# Mutating a nanobody against a FERM domain-containing protein

The target is a FERM domain-containing protein from Rhabditida.

Target sequence: MTRNPSGSSCARGWILLSLCLGCFTPTDRFLPYLQCFIRQTCPAGRFAEYIESKLKRTLSNGTRNYPPNSVEIQASKMRKPVSIHITFMDGTIITVCVDSATTSREICDELAECISLKDSFGFSLYITYFDKVVSLGCGMDHIMDAISQCEQYATETAKEVVNPLWRFFYRKEIFSPWHDPR

Starting nanobody, numbered sequentially like the target: QVQLVESGGGSVQAGGSLRLSCAASGSLSSFRYMAWFRQAPGKGREGVAVIGPFPGYADAVKGRFTISQDNAKNTLYLQMNSLKPEDTAMYYCAATTRVVSKSRIHLPSRYQYWGQGTQVTVSS

Folding the sequences together gives this model.
Amino acid sequence: MTRNPSGSSCARGWILLSLCLGCFTPTDRFLPYLQCFIRQTCPAGRFAEYIESKLKRTLSNGTRNYPPNSVEIQASKMRKPVSIHITFMDGTIITVCVDSATTSREICDELAECISLKDSFGFSLYITYFDKVVSLGCGMDHIMDAISQCEQYATETAKEVVNPLWRFFYRKEIFSPWHDPR
Amino acid sequence: QVQLVESGGGSVQAGGSLRLSCAASGSLSSFRYMAWFRQAPGKGREGVAVIGPFPGYADAVKGRFTISQDNAKNTLYLQMNSLKPEDTAMYYCAATTRVVSKSRIHLPSRYQYWGQGTQVTVSS
């Protein structure tokens, strides 16, 4: 029996919670109560598992610097994974599944494997939007924060939203002492 | 420490069915992908079925095999119908927490955790 007077309102509350837990860690004192609450009160289906999975990811990879972006909101409403396309300088496109907690390192590790790169020194993930090119590195930066920054930039500068608003690239850093344009 | 234990293998006549199980020591929701692989004598390990964000089946088993999971029991399944002698192999359960590209989810190198395998033998 739900505590919410409407099924639609209950589902929206759980979507909001999943978005928050995908971005922010609860305090250590609150965490056990939240986990118990999710297991005991979440509606039927796989929603509890979805939320618990997101929480584990956030606890592992840390708190986001930006609120959920439009891609995250849509994915939570549909309870579907997010896929992104990453372009290499030779035009090859690799598709990966990501979540709110995905870091640049997690992506870079897979991309290096995709091209059989033994030494990924100097390679980095990049995002481009409008006339900007931003290095995301291969560290602990959250890739979804980059998308959120892109959306904020478009809103703050009143620029027309285009599709796609942003693109990801994987390439060697431009200013290294040795430069490979590939 | 993650442990995966397969069961349900055995011998069956062509056209028969088997259901393989893979019990995990922890929650299945902690994995990004789980998969079944198989290895016939003298061959490399090949992907059979993948469950996760980019699910899929090997062409040789499409329409005959079904991958599924029961999160309450922490168990992955492979329902194998219309078995053929060429399905004879050691079957392995595998899992990974890694980001994996869509084109590589069938590759054994992308999986971190493996079971010991269960033998399936299909006689003609």

Every structure and outcome here comes from computer prediction, with no laboratory measurement behind it.

## 1. R32Y + F54G + R104K

Problem: How do these mutations affect the starting design?

Solution: They are predicted to diminish binding. In a shifted pose, Tyr32 hydrogen-bonds to target Arg57, Asp99 and Thr102. However, Gly54 gives up phenylalanine's packing on the target strands, and Lys104 lacks arginine's salt bridge to target Glu110. These losses may outweigh the gains.

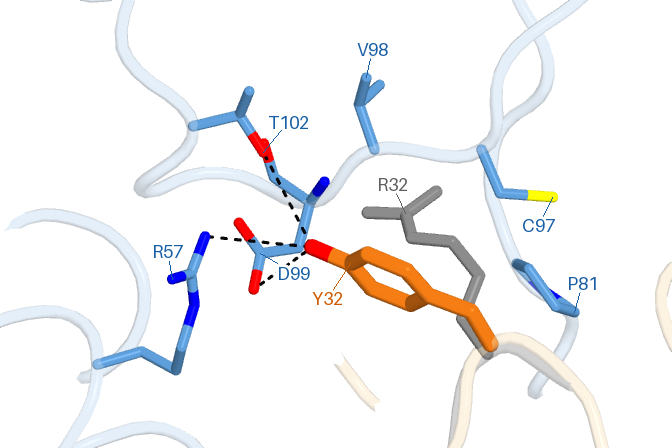
R32Y near target Arg57, Asp99 and Thr102, with the old binder overlaid on the new pose (old side chain gray, new orange, target blue). These views use one predicted model apiece and draw its polar contacts as dashes; the description keeps to bonds found in a majority of the models.

## 2. Y33A + F54T + S101A

Problem: What happens with three smaller side chains?

Solution: Predicted binding diminishes sharply. The pose shifts, and neither Ala33 nor Thr54 holds a steady contact, whereas Phe54 covered target Ser83 and Thr95 through Cys97. Ala101 loses serine's side-chain hydrogen bond to target Glu110 but keeps the backbone one.

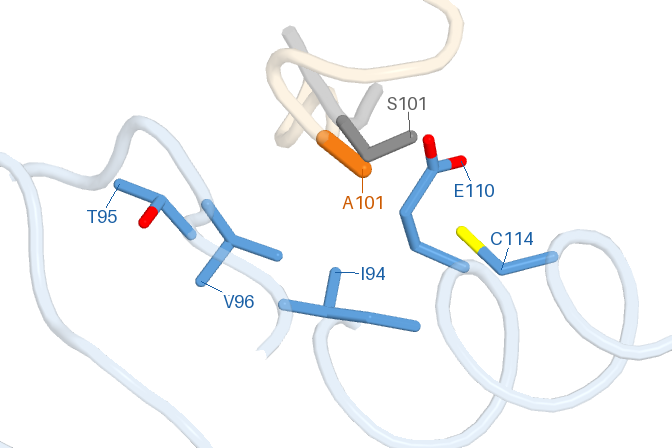
S101A beside target Val96, Glu110 and Cys114.

## 3. S30G + P53S + R110I

Problem: How does a candidate altered in all three CDR loops fare?

Solution: It is predicted to diminish binding. The nanobody docks differently, with Gly30's backbone hydrogen-bonding to target Ser53. Binder position 53 leaves target Pro81 and Cys97, and uncharged Ile110 cannot replace arginine's salt bridges to target Glu110 and Glu113.

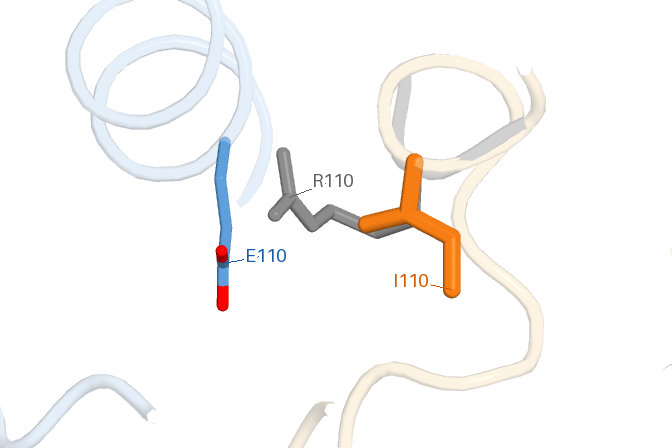
R110I near target Glu110, with the old binder overlaid on the new pose.

## 4. R32S + V100I + R104L

Problem: What follows from replacing two arginines and enlarging a valine?

Solution: Binding is predicted to diminish greatly, and no reliable pose emerges. Arg32 and Arg104 formed salt bridges to target Asp99 and Glu110, respectively, so removing both charges may contribute.

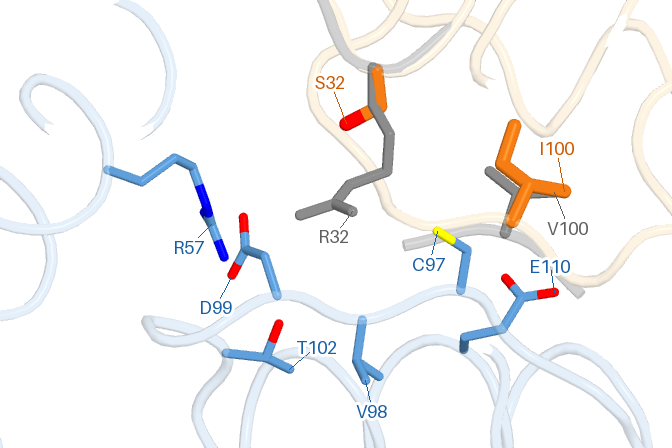
R32S + V100I overlaid on the earlier pose, near target Arg57, Asp99 and Glu110.

## 5. P53R + V100I + K102Y

Problem: What do three larger side chains do?

Solution: They greatly diminish predicted binding, leaving the pose uncertain. Pro53 rested on target Pro81 and Cys97, a nonpolar patch that may suit arginine poorly, though no mutation is tested alone.

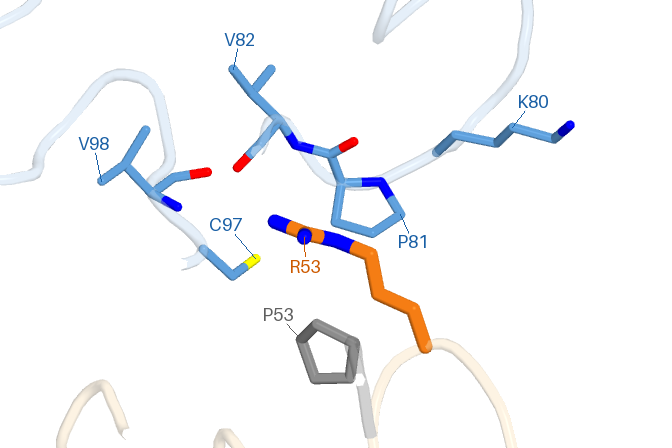
P53R overlaid on the earlier pose, near target Pro81 and Cys97.

## 6. S29H + P53M + F54T

Problem: What if one CDR1 and two CDR2 residues change?

Solution: This candidate is predicted to diminish binding severely. The model cannot place it with confidence, perhaps because both rings that lay against target Cys97, Pro53 and Phe54, are gone.

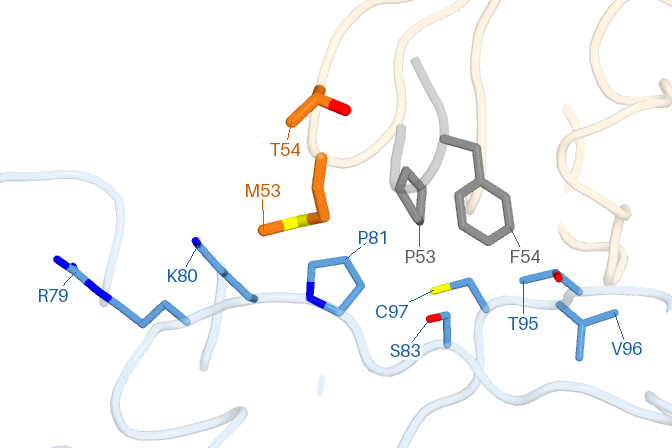
P53M + F54T overlaid on the earlier pose, near target Pro81, Ser83 and Cys97.

## 7. R32L + S101A + K102Y

Problem: How do leucine, alanine and tyrosine perform together?

Solution: They are predicted to boost binding, and this candidate becomes the working design. Arg32 paired with target Asp99 but sat near the like-charged Arg57, whereas Leu32 nestles against Pro81, Cys97 and Val98. Ala101 keeps its backbone bond to target Glu110, and Tyr102 adds packing to the backbone bond with target Thr95.

The pose shifts, bringing CDR1 onto target Tyr50 while CDR2 loses some packing. Both S101A and K102Y appeared in poorer candidates, so their companions evidently matter.

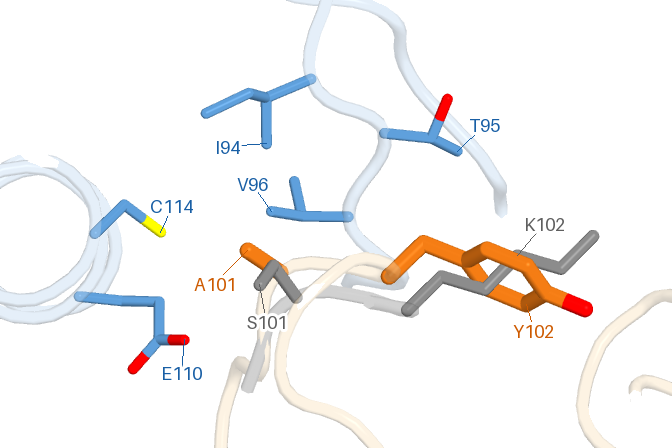
S101A + K102Y beside target Thr95, Glu110 and Cys114.

## 8. G26A + Y102F + R104Y

Problem: How does the working design respond to these mutations?

Solution: Its predicted binding diminishes steeply. Phe102 preserves the contacts with target Thr95, but Tyr104 forfeits the salt bridge to target Glu110. Binder Ser25 and Tyr33 also lose hydrogen bonds. New salt bridges from binder Arg98 apparently do not compensate.

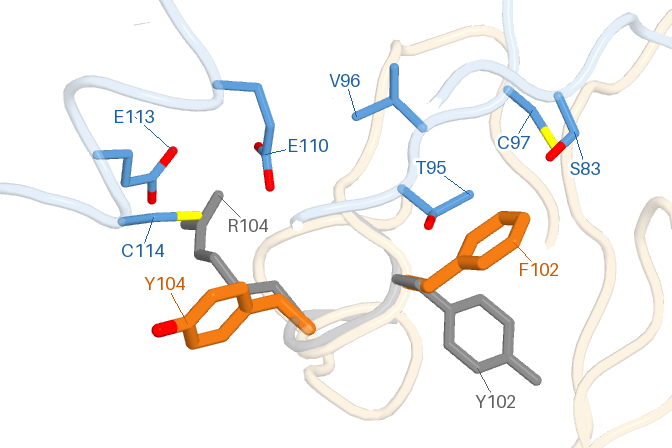
Y102F + R104Y near target Thr95, Glu110 and Cys114.

## 9. S27N + Y33D + Y102M

Problem: What comes of replacing a serine and two tyrosines?

Solution: The trio is predicted to diminish binding considerably. Asn27 retains target Glu49 but loses Tyr50 and Arg79. Asp33 only grazes target Cys97, where tyrosine both packed and hydrogen-bonded to the backbone. Met102 still holds target Thr95, which points toward CDR1 as the cause.

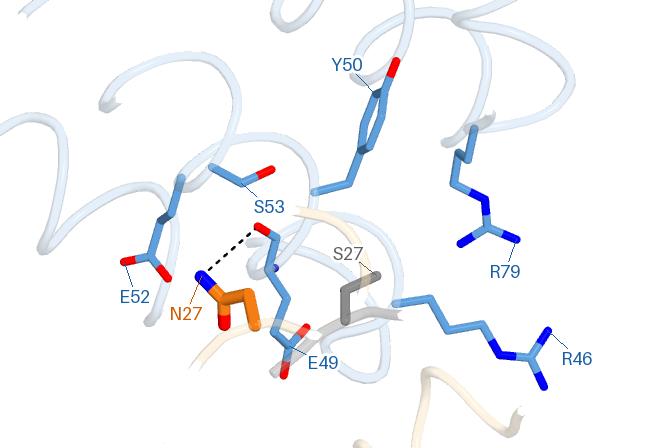
S27N near target Glu49, Tyr50 and Arg79.

## 10. G52A + V100I + S103I

Problem: What does extra aliphatic bulk at these positions do?

Solution: The combination is predicted to boost binding and becomes the working design. Ile103 packs against target Cys114, where serine made no lasting contact. Ala52 now brushes target Cys97, and Ile100 remains as lightly engaged as valine was. The added hydrophobic contact at 103 is a plausible, though unisolated, explanation.

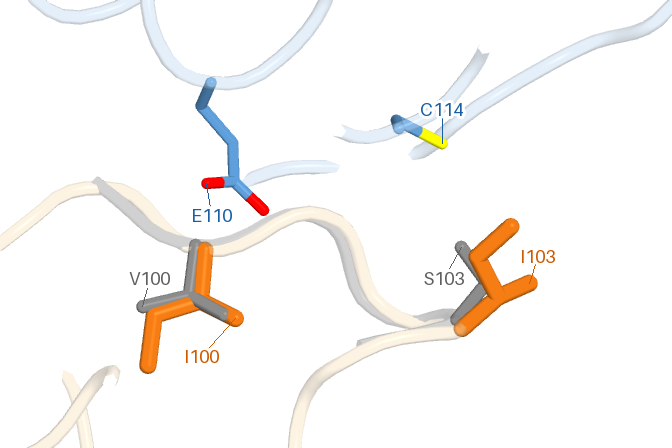
V100I + S103I near target Glu110 and Cys114.

## 11. G26N + S29T + R110P

Problem: What is the effect of two CDR1 mutations and a CDR3 proline?

Solution: Computed binding diminishes markedly. Thr29 keeps serine's packing on target Tyr50 and Arg79, and Asn26 stays peripheral. Pro110, however, abandons the salt bridge to target Glu110, and binder Ser30 loses its hydrogen bond to target Ser53.

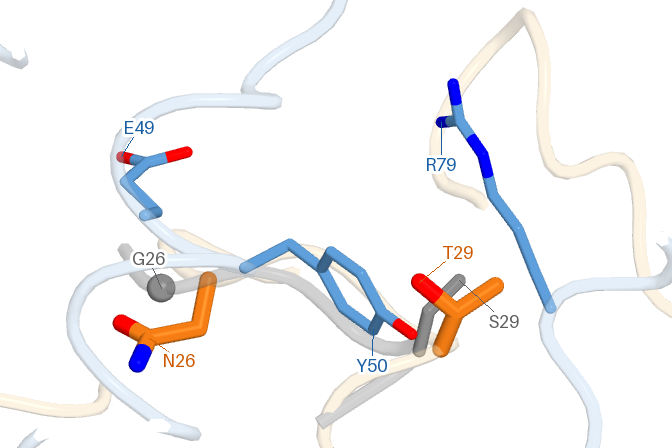
S29T + G26N near target Glu49, Tyr50 and Arg79.

## 12. S27R + S30A + A101P

Problem: What if two serines change and proline enters at 101?

Solution: Binding is predicted to diminish greatly, with no dependable pose. Proline has no backbone NH, which could break position 101's bond to target Glu110. Ala30 also lacks the hydroxyl that serine could offer target Ser53.

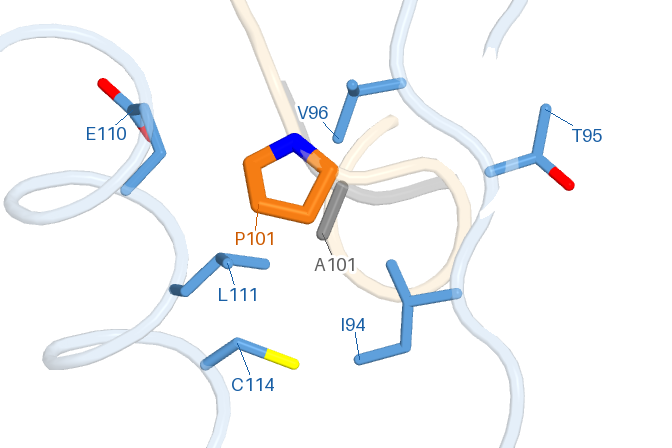
A101P beside target Val96, Glu110 and Cys114.

## 13. A52L + T97Q + A101I

Problem: How do larger residues at 52, 97 and 101 fare?

Solution: They are predicted to diminish binding. Leu52 reaches target Pro81, Gln97 hydrogen-bonds to target Ser53, and Ile101 adds packing on target Ile94 and Val96. These gains leave the decline unexplained.

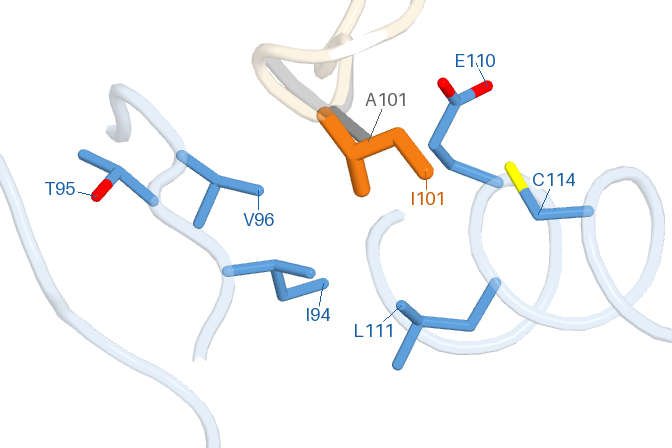
A101I among target Ile94, Val96, Glu110 and Cys114.

## 14. F31S + L32R + A101V

Problem: What happens when arginine returns to 32 alongside two other mutations?

Solution: Predicted binding diminishes heavily. Arg32 regains target Asp99 but again faces Arg57, and leucine's nonpolar packing is lost. Although Ser31 reaches target Tyr50 and Val101 reaches target Ile94, the pose shifts and binder Ser25 and Ser27 lose contacts with target Arg46, Glu49 and Tyr50.

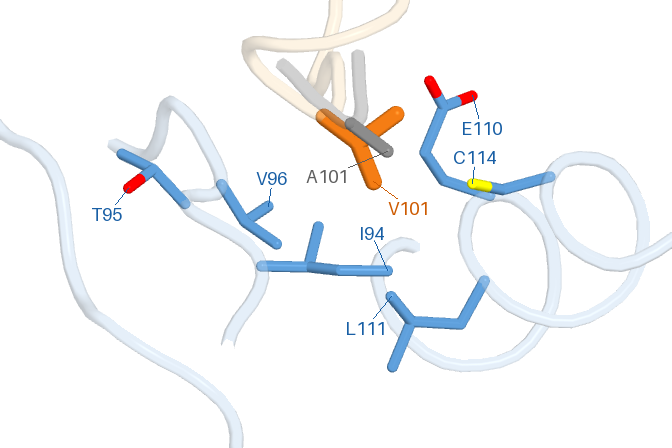
A101V among target Ile94, Glu110 and Cys114.

## 15. S30N + I100Y + A101H

Problem: What do asparagine at 30 and two rings in CDR3 produce?

Solution: The candidate is predicted to diminish binding drastically, and its placement is unreliable. Ala101 sat against target Glu110 and Cys114, so histidine there, next to a tyrosine, may crowd the site.

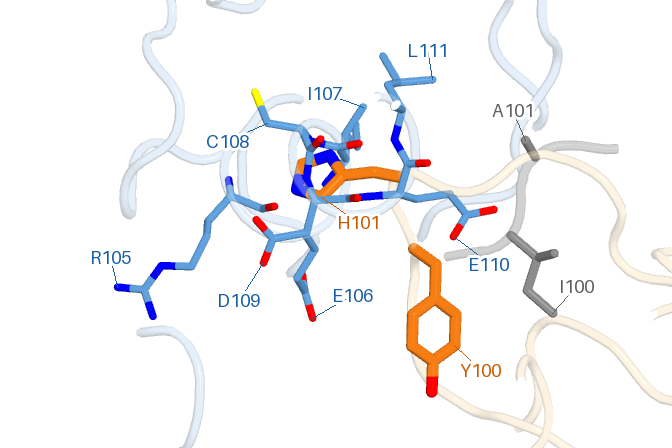
A101H + I100Y overlaid on the earlier pose, near target Glu106, Ile107 and Glu110.

## 16. L32E + I100L + Y102W

Problem: How does an acid at 32 combine with two conservative swaps?

Solution: Together they greatly diminish predicted binding and yield no trustworthy pose. Glu32 would bring a negative charge to leucine's nonpolar patch, close to target Asp99. Tryptophan's bulk beside target Thr95 may also matter.

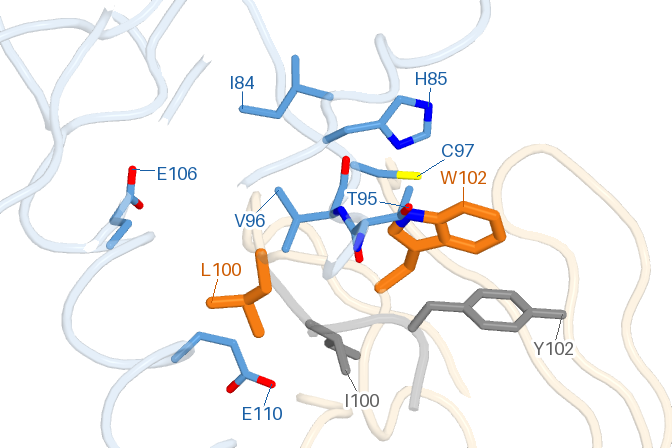
Y102W + I100L overlaid on the earlier pose, near target Thr95, Val96 and Cys97.

## 17. F31L + P53A + R110H

Problem: What results from these mutations across the three loops?

Solution: Binding is predicted to diminish substantially. Ala53 packs on target Ser83, but Leu31 loses a light contact with target Pro81, and the shorter, mostly neutral His110 makes no salt bridge to target Glu110. Binder Ser25 and Ser27 again lose contacts.

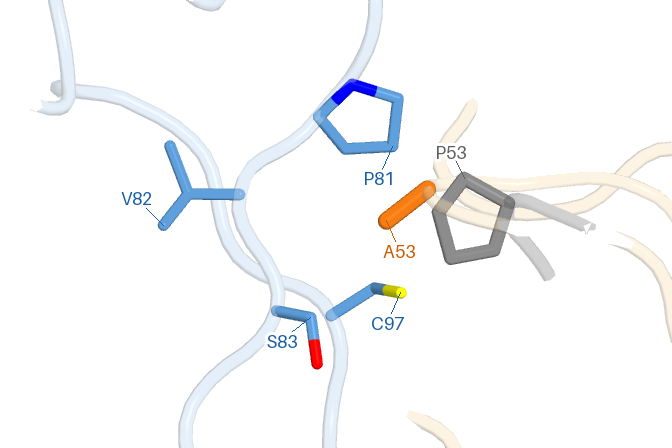
P53A near target Pro81, Ser83 and Cys97.

## 18. Y33K + I100R + Y102H

Problem: What do three basic residues do at these positions?

Solution: They are predicted to diminish binding severely, with no credible pose. The original residues lay along target Thr95 through Cys97, an uncharged strand where burying lysine or arginine would probably be costly.

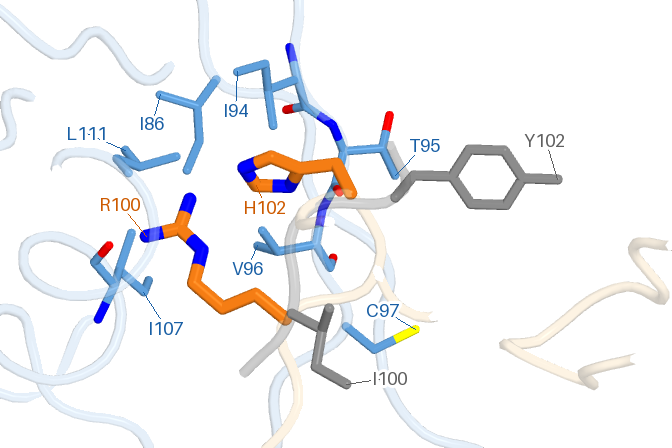
Y102H + I100R overlaid on the earlier pose, near target Thr95, Val96 and Cys97.

## What the predictions favor

The best design is candidate 10, which carries R32L + G52A + V100I + S101A + K102Y + S103I. Its interface is modelled with confidence, and it is predicted to bind better than the start.

Final sequence: QVQLVESGGGSVQAGGSLRLSCAASGSLSSFLYMAWFRQAPGKGREGVAVIAPFPGYADAVKGRFTISQDNAKNTLYLQMNSLKPEDTAMYYCAATTRVIAYIRIHLPSRYQYWGQGTQVTVSS

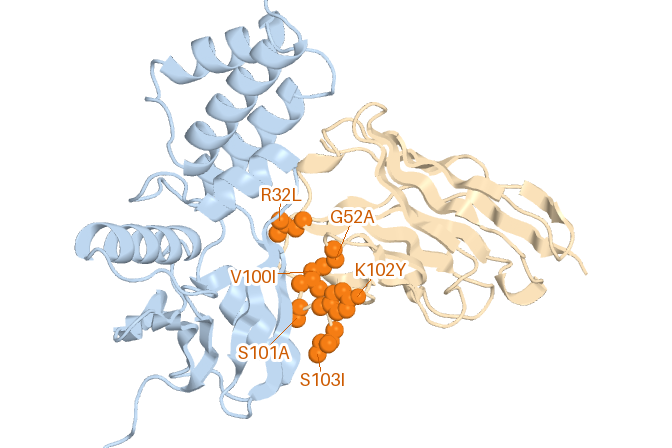
The final complex, with the target pale blue, the binder pale orange and the mutated side chains as orange spheres.

Because mutations always came in groups, the preferences at single positions are inferences. Around the target's strand from Thr95 to Val98, the predictions favor nonpolar and aromatic side chains: Leu32 and Tyr33 against Cys97, Val99 against Val96, and Tyr102 pairing its backbone with Thr95.

At the target helix bearing Glu110, Glu113 and Cys114, they favor a small residue at 101 with its backbone bond intact, a hydrophobic Ile103, and arginines at 104 and 110 for salt bridges. Small polar residues at binder positions 25, 27, 29 and 30 suit the surface around target Arg46, Glu49, Tyr50, Ser53 and Arg79.

The predictions argue against charge at 32 or 33, proline or extra bulk at 101, and replacing Pro53, Phe54 or either CDR3 arginine that pairs with target Glu110.